# Nanobody variants against a Bacteroidota helix-turn-helix regulator

The target was a helix-turn-helix transcriptional regulator from Bacteroidota.

Target sequence: MLTKGGCPKSALSIKDALEVLEGRWKLLILFALSSGKKRFGQLAREVPGITDKTLSKELKNLEANKLITRRVLDTFPPTVEYAITEHGMSLEKVMEELHFWGLAHRSLIIGTPVNAE

Starting nanobody, numbered sequentially along the chain rather than by an antibody scheme: EVQVVESGGGLVQPGGSLRLSCAASGFSLGTEQMLVGWYRQAPGNQHERVAIIVDEERIEYPDSVKGRFTISRDNAKNTGYLQMNSLKSEDTAVYYCAAANEYDFDERYWGQGTQVTVSS

In silico complex, binder last:
């Protein structure tokens, strides 16, 4: 009888969030950056399976959405460093909930208890 | 051989102009995610970055040279440039062109530099 999640505005805000976070790489990149600043090569190693072209594209998108910063250090020769922003860190709880839900889902699909009828 | 060679330095009076060149060979300055920058070092000082192309669209200058220096790149000639206008005595230094590939940390290049002297 009662609707879960409240009013229609809740569905619109979820849609807005999904449009920013779509694709399989953005949250994984943000997770890698949640432990500290990284250079491009470090990110490529910490997000297995991503190509350099895809990583570059995703980093530009994340920067455009203000979820990360791209900073050129004053080193000689130059070095670029990526860091998660405060806005990007606000997604940490979202990533945590996705993680726990994913574990529960996989357990349900693979590990159905023998005596749970 | 893989290298970067700077040229175009010299002696100029205050208020004068110089255009520095950065010729690359054995690699492409136009490679995607190639950072190209100009640095200077006066005796006894650390390197100071005076211009950088970060990606296709972003160029950065420190306040000490902003409005006076312009970095550019001609990919067809595989050459970078630094146009220096309104030169001051404090601009006297050896100027270096440096390139660094974000994708491959071992692809980092710079030359021996070119001397710029601003003196009356």
């Amino acid at each position: 009888m009662l609707t879960k999640g409240g009013c229609p505005k809740s569905a619109l805000s979820i849609k807005d969030a999904l449009e920013v976070l779509e694709g399989r790489w953005k949250l994984l990149i943000l997770f890698a950056l949640s432990s500290g600043k990284k250079r491009f090569g470090q990110l490529a190693r910490e997000v297995p399976g991503i190509t350099d072209k895809t990583l570059s594209k995703e980093l530009k998108n994340l920067e455009a959405n203000k979820l990360i910063t791209r900073r050129v250090l004053d080193t000689f020769p130059p070095t670029v460093e990526y860091a998660i922003t405060e806005h990007g860190m606000s997604l940490e709880k979202v990533m945590e909930e996705l993680h726990f839900w994913g574990l529960a889902h996989r357990s349900l699909i693979i590990g159905t208890p023998v005596n749970a009828e | 051989e893989v290298q970067v060679v700077e040229s175009g330095g010299g002696l100029v009076q205050p208020g004068g102009s110089l255009r520095l060149s950065c010729a690359a060979s054995g690699f492409s300055l136009g490679t995607e995610q190639m950072l190209v920058g100009w640095y200077r070092q006066a005796p006894g000082n650390q390197h100071e970055r005076v211009a950088i192309i970060v990606d296709e669209e972003r160029i950065e200058y420190p306040d000490s040279v902003k409005g006076r220096f312009t970095i550019s790149r001609d990919n067809a000639k595989n050459t970078g440039y630094l146009q220096m206008n309104s030169l001051k005595s404090e601009d006297t230094a050896v100027y270096y062109c440096a390139a660094a590939n974000e994708y491959d940390f071992d692809e980092r290049y710079w030359g021996q530099g070119t001397q710029v002297t601003v003196s009356s």

All structures and binding outcomes described here were computed, and none was measured.

Step 1. Carrying Ala98 to Arg and Tyr103 to Ile, both in the binder's CDR3, the modelled complex appeared less stable than the starting one. Ala98 had rested against target Phe76 and Pro77, and Tyr103 against target Phe40 and Asp52. The variant could not be placed reliably, so its contacts offered no explanation. The starting design remained the current lead.

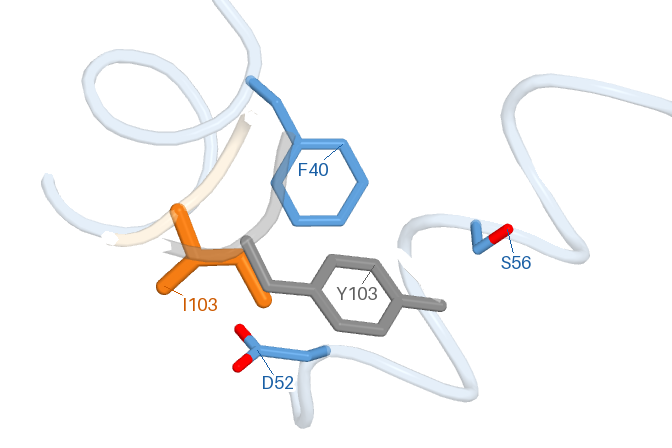
Tyr103 to Ile, with the old side chain gray, the new one orange, and target Phe40, Asp52 and Ser56 blue. Throughout, dashed lines are the polar contacts of just the one model drawn; the text follows the consensus of the predictions, so the two can differ.

Step 2. Within the binder, Tyr103 to Arg increased predicted affinity and was carried forward. Arginine kept the contacts with target Phe40 and Asp52, reached Ala44 and formed a salt bridge with Asp52. That pairing probably outweighed both the nearby positive charge of target Arg45 and a lost salt bridge between binder Glu102 and target Arg70.

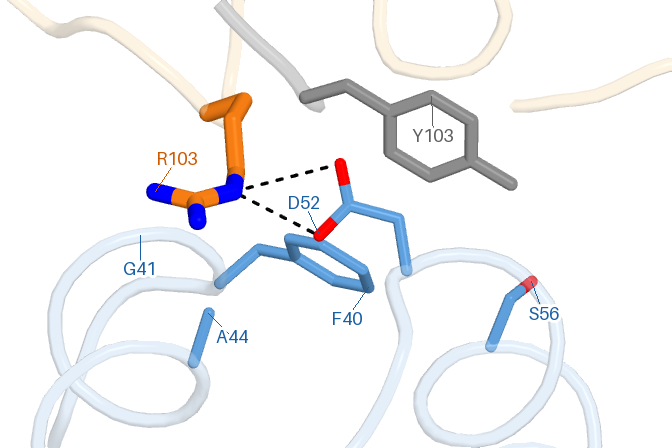
Tyr103 to Arg beside target Phe40, Gly41, Ala44, Asp52 and Ser56.

Step 3. With Glu102 to Met and Phe105 to Arg in CDR3, affinity was estimated to be far lower than the current lead's. Met102 still touched target Phe40 and Val80 but lacked glutamate's hydrogen bond to target Tyr82. Arg105 put a like charge beside target Arg39, where phenylalanine had packed. Either mutation could have been costly.

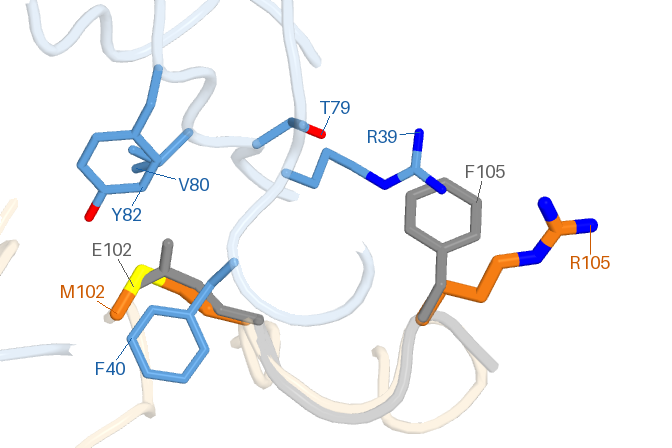
Glu102 to Met and Phe105 to Arg, with target Arg39, Phe40, Val80 and Tyr82.

Step 4. Arg103 to Met was predicted to be unfavorable for binding. Methionine stayed against target Phe40 and Asp52 but gave up the salt bridge and the contact with target Ala44. A long, flexible side chain alone seemed insufficient, suggesting that arginine's charge mattered.

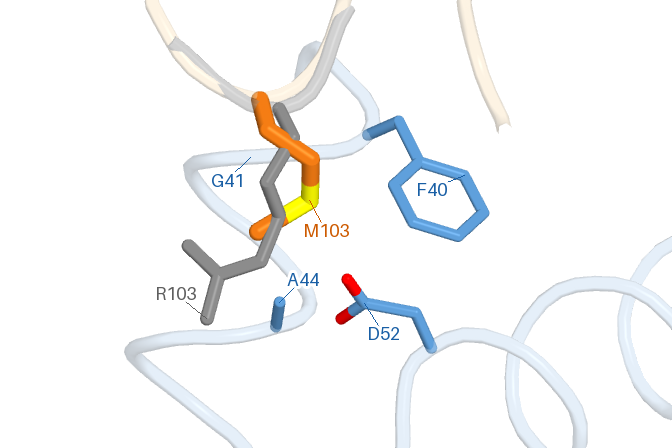
Arg103 to Met near target Phe40, Gly41, Ala44 and Asp52.

Step 5. Carrying Leu35 to Tyr in CDR1, the modelled complex appeared far less stable than the current lead's. Leucine had nestled against target Pro78, Thr79 and Val80. No dependable binding geometry emerged for the variant, although a larger ring with a polar tip may simply have fitted poorly there.

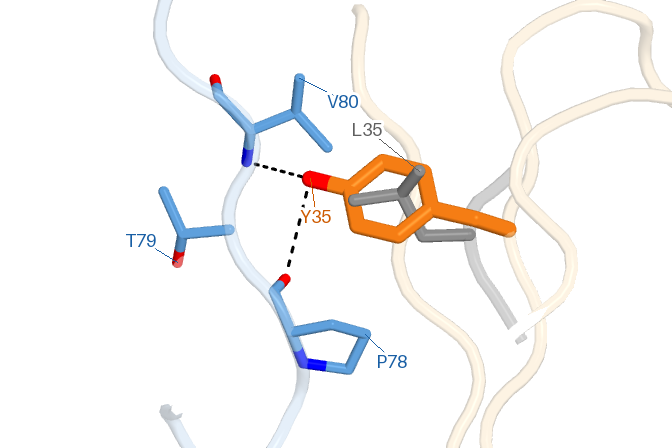
Leu35 to Tyr with target Pro78, Thr79 and Val80.

Step 6. Within CDR3, Ala98 to Arg together with Ala100 to Phe sharply decreased predicted affinity. The two alanines had lain along the target loop from Phe76 to Pro78, and the placement of their replacements was uncertain. Both variants containing Arg98 had now fared poorly, hinting at crowding, but neither isolated that mutation.

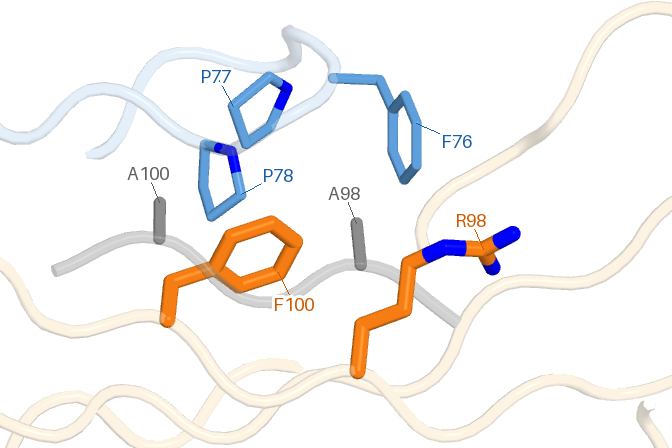
Ala98 to Arg and Ala100 to Phe beside target Phe76, Pro77 and Pro78.

Step 7. For the variant combining Val54 to Ile in CDR2 with Arg108 to Ser and Tyr109 to Asn in CDR3, estimated affinity was far below the current lead's. Val54 had touched target Arg70. Arg108 had lain against target Pro77 and hydrogen-bonded to its backbone, while Tyr109 only grazed that proline. Without a trustworthy model of the new complex, the loss could not be traced.

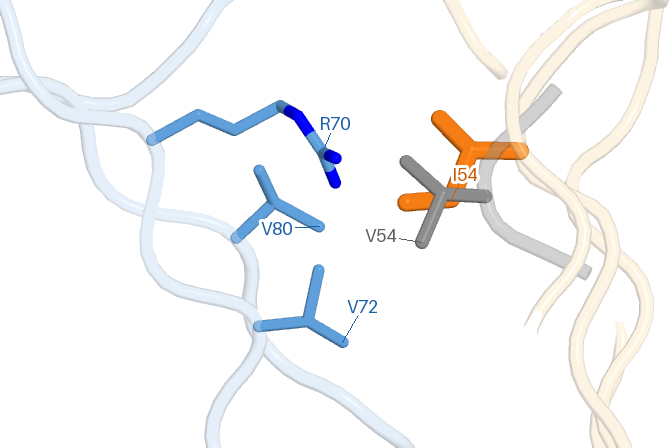
Val54 to Ile near target Arg70, Val72 and Val80.

Step 8. Arg108 to Val was computed to be unfavorable for binding. Valine still met target Pro77 but lost the hydrogen bond to its backbone, and binder Ala98 lost contact with the same proline. A long, basic side chain apparently suited this loop better than a short, branched one.

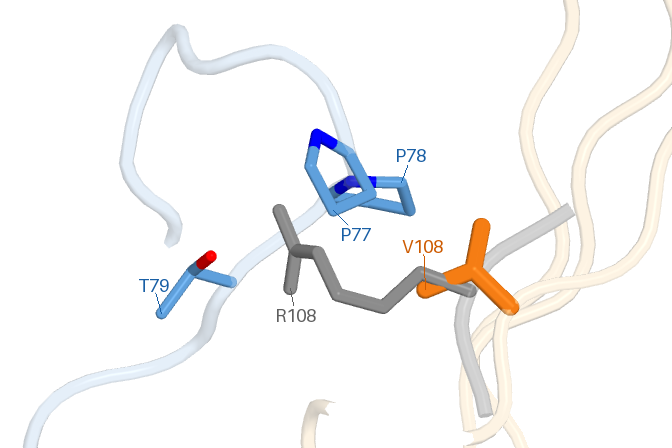
Arg108 to Val with target Pro77, Pro78 and Thr79.

Step 9. Carrying Gln33 to Tyr in CDR1, plus Ala98 to Phe and Phe105 to Asp, the complex was predicted to be less stable than the current lead's. Position 33 traded target Phe40 for Ser56, and position 98 traded target Phe76 and Pro77 for Pro78. Binder Tyr96 also left target Phe76. The disturbed packing may have outweighed gains that included a salt bridge from Asp105 to target Arg39.

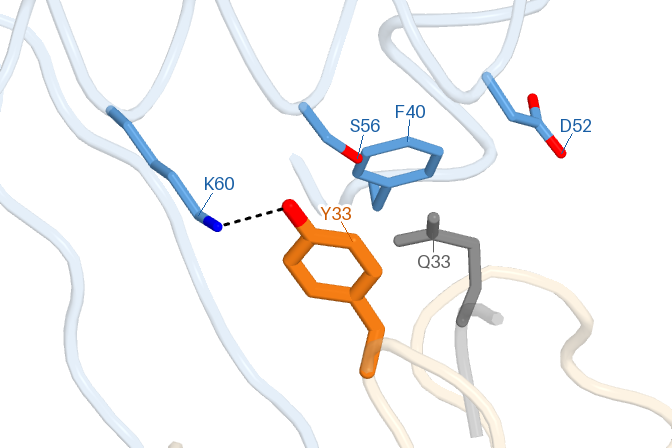
Gln33 to Tyr among target Phe40, Asp52, Ser56 and Lys60.

Step 10. Together, Gln33 to Phe, Ile52 to Trp in CDR2 and Arg103 to Ile greatly decreased the binder's expected affinity. The original residues had contacted target Phe40, Pro78 and Asp52, respectively. No convincing arrangement was found for the variant. Isoleucine could not supply Arg103's salt bridge, but the two bulky aromatics may also have contributed.

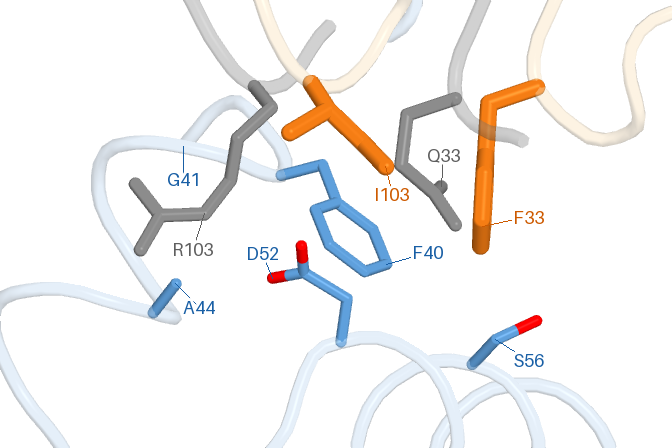
Arg103 to Ile and Gln33 to Phe, with target Phe40, Ala44, Asp52 and Ser56.

Step 11. With Arg58 to Leu in CDR2 and Phe105 to Glu, affinity was estimated to be higher than the current lead's, and both mutations were kept. Leu58 gave up a salt bridge to target Glu63 but stayed against target Arg70 without the like charge. Glu105 formed a salt bridge with target Arg39. Each plausibly suited its neighboring arginine, though their contributions were not separated.

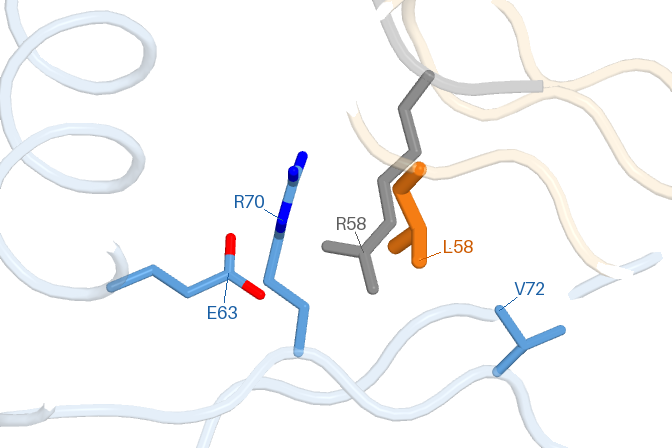
Arg58 to Leu beside target Glu63, Arg70 and Val72.

Step 12. The combination of Leu58 to Trp, Ala100 to Arg and Arg108 to Lys was predicted to be favorable for binding, and it became the current lead. Trp58 spread across target Arg70, Val72 and Val80, where leucine had reached only Arg70. Ala100 had merely touched target Pro78, whereas Arg100 lay against both Pro77 and Pro78 and hydrogen-bonded to their backbones. Lys108 preserved the contact with target Pro77. Broader packing and the new hydrogen bonds were both plausible sources of the gain.

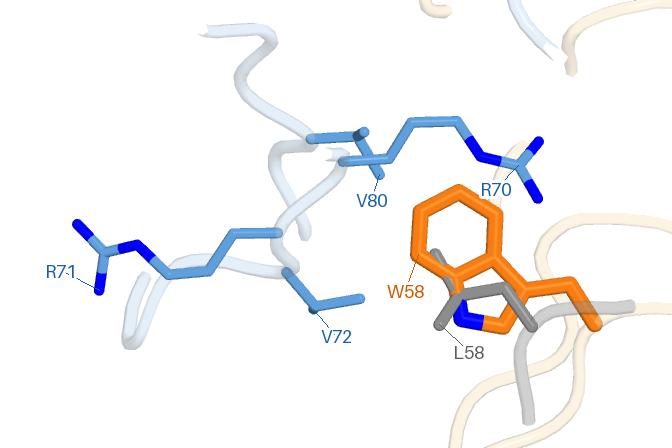
Leu58 to Trp with target Arg70, Arg71, Val72 and Val80.

Step 13. Carrying Leu35 to His and Arg103 to Asn, the modelled complex appeared far less stable than the current lead's. His35 retained target Val80 but lost Pro78 and Thr79. Asn103 only brushed target Gly41, leaving Asp52 without its salt bridge. Binder Arg100 also lost its hydrogen bonds to the proline backbones, so the disruption seemed to extend beyond the mutated positions.

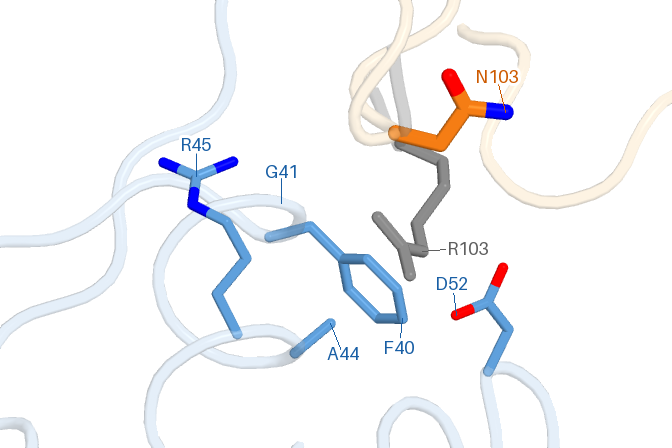
Arg103 to Asn near target Phe40, Gly41, Ala44, Arg45 and Asp52.

Step 14. Within the binder, Gln33 to Met left predicted affinity about unchanged and was not adopted. Both side chains leaned on target Phe40, suggesting that this contact did not need glutamine's amide. A backbone hydrogen bond between binder Glu102 and target Gly41 disappeared at no evident net cost.

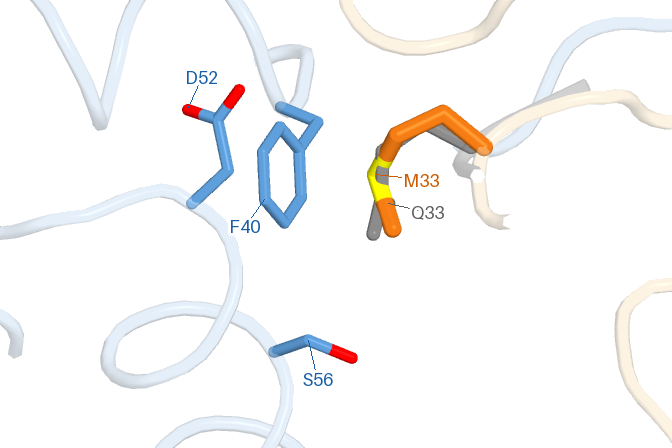
Gln33 to Met beside target Phe40, Asp52 and Ser56.

Step 15. The Ala99 to Val variant's affinity was estimated to be close to that of the current lead, which was retained. Either residue at this CDR3 position only skimmed target Pro77 and Pro78, so the extra methyl groups probably had little to act on.

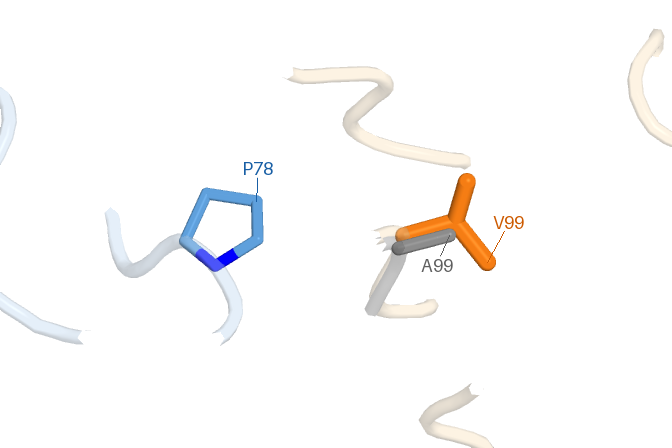
Ala99 to Val with target Pro78.

Step 16. Trp58 to Tyr together with Lys108 to Tyr was computed to be unfavorable for binding. Tyr58 kept target Arg70 but no longer reached Val72 or Val80, while Tyr108 still lay against target Pro77. Reduced coverage of the valines was a likely cause, though removing the charge at position 108 may also have counted.

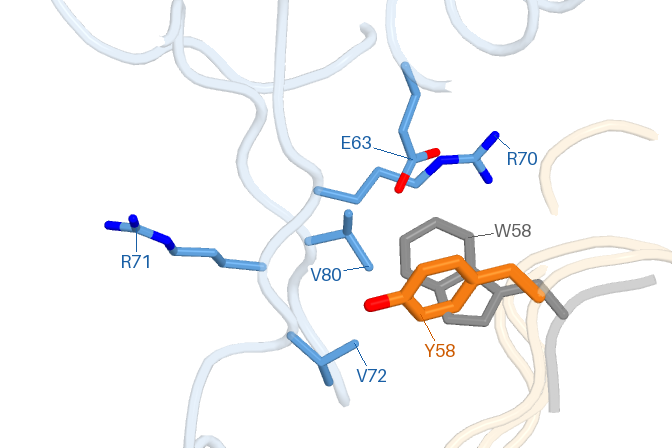
Trp58 to Tyr near target Glu63, Arg70, Val72 and Val80.

Step 17. Carrying Val54 to Ala and Glu105 to Asp, the modelled complex appeared less stable than the current lead's. Val54 had touched target Val80, but alanine made no lasting contact. Asp105 kept the salt bridge to target Arg39 without glutamate's packing. Hydrogen bonds from binder Arg100 and Glu102 to target Pro77 and Tyr82, respectively, were also lost. Shortening either side chain may have loosened the fit.

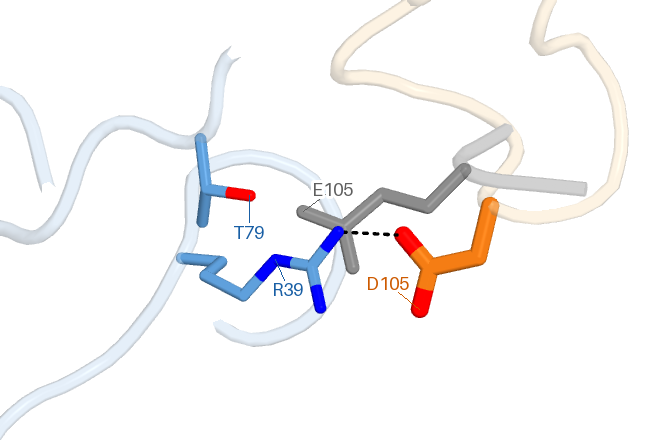
Glu105 to Asp beside target Arg39 and Thr79.

The best design overall came from step 12. It differed from the start by Arg58 to Trp, Ala100 to Arg, Tyr103 to Arg, Phe105 to Glu and Arg108 to Lys. Its predicted binding was far better than the starting design's, with moderate confidence in the modelled interface.

Final sequence: EVQVVESGGGLVQPGGSLRLSCAASGFSLGTEQMLVGWYRQAPGNQHERVAIIVDEEWIEYPDSVKGRFTISRDNAKNTGYLQMNSLKSEDTAVYYCAARNERDEDEKYWGQGTQVTVSS

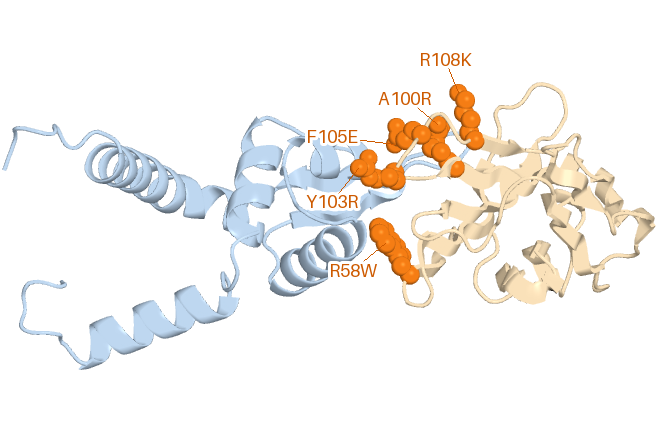
The final complex, with the target pale blue, the binder pale orange and side chains that differ from the start as orange spheres.

The predictions favored a binder that enclosed the target's Phe76, Pro77 and Pro78 loop with aromatic and aliphatic side chains. Binder Leu35, Ile52 and Ala98 did this alongside framework Tyr39, His47, Tyr96 and Trp110, although those four were never varied. Arg100 added hydrogen bonds to the loop's backbone, and a long, basic residue seemed to suit binder position 108. On the adjoining target strands, a broad aromatic at binder position 58 covered Arg70, Val72 and Val80, with binder Val54 also meeting Val80.

Around target Phe40, the models favored complementary polar groups: arginine at binder position 103 for target Asp52, glutamate at 105 for target Arg39, and glutamate at 102 for target Tyr82. Only the gain from Arg103 was shown in isolation. Binder positions 33 and 99 each tolerated a modest change.

The predictions argued most directly against tyrosine at binder position 35, methionine at 103 and valine at 108. Less certainly, because the mutations came in groups, they disfavored bulk at 98, smaller side chains at 54 and 58, removal of the carboxylate at 102, and a positive charge at 105 facing target Arg39.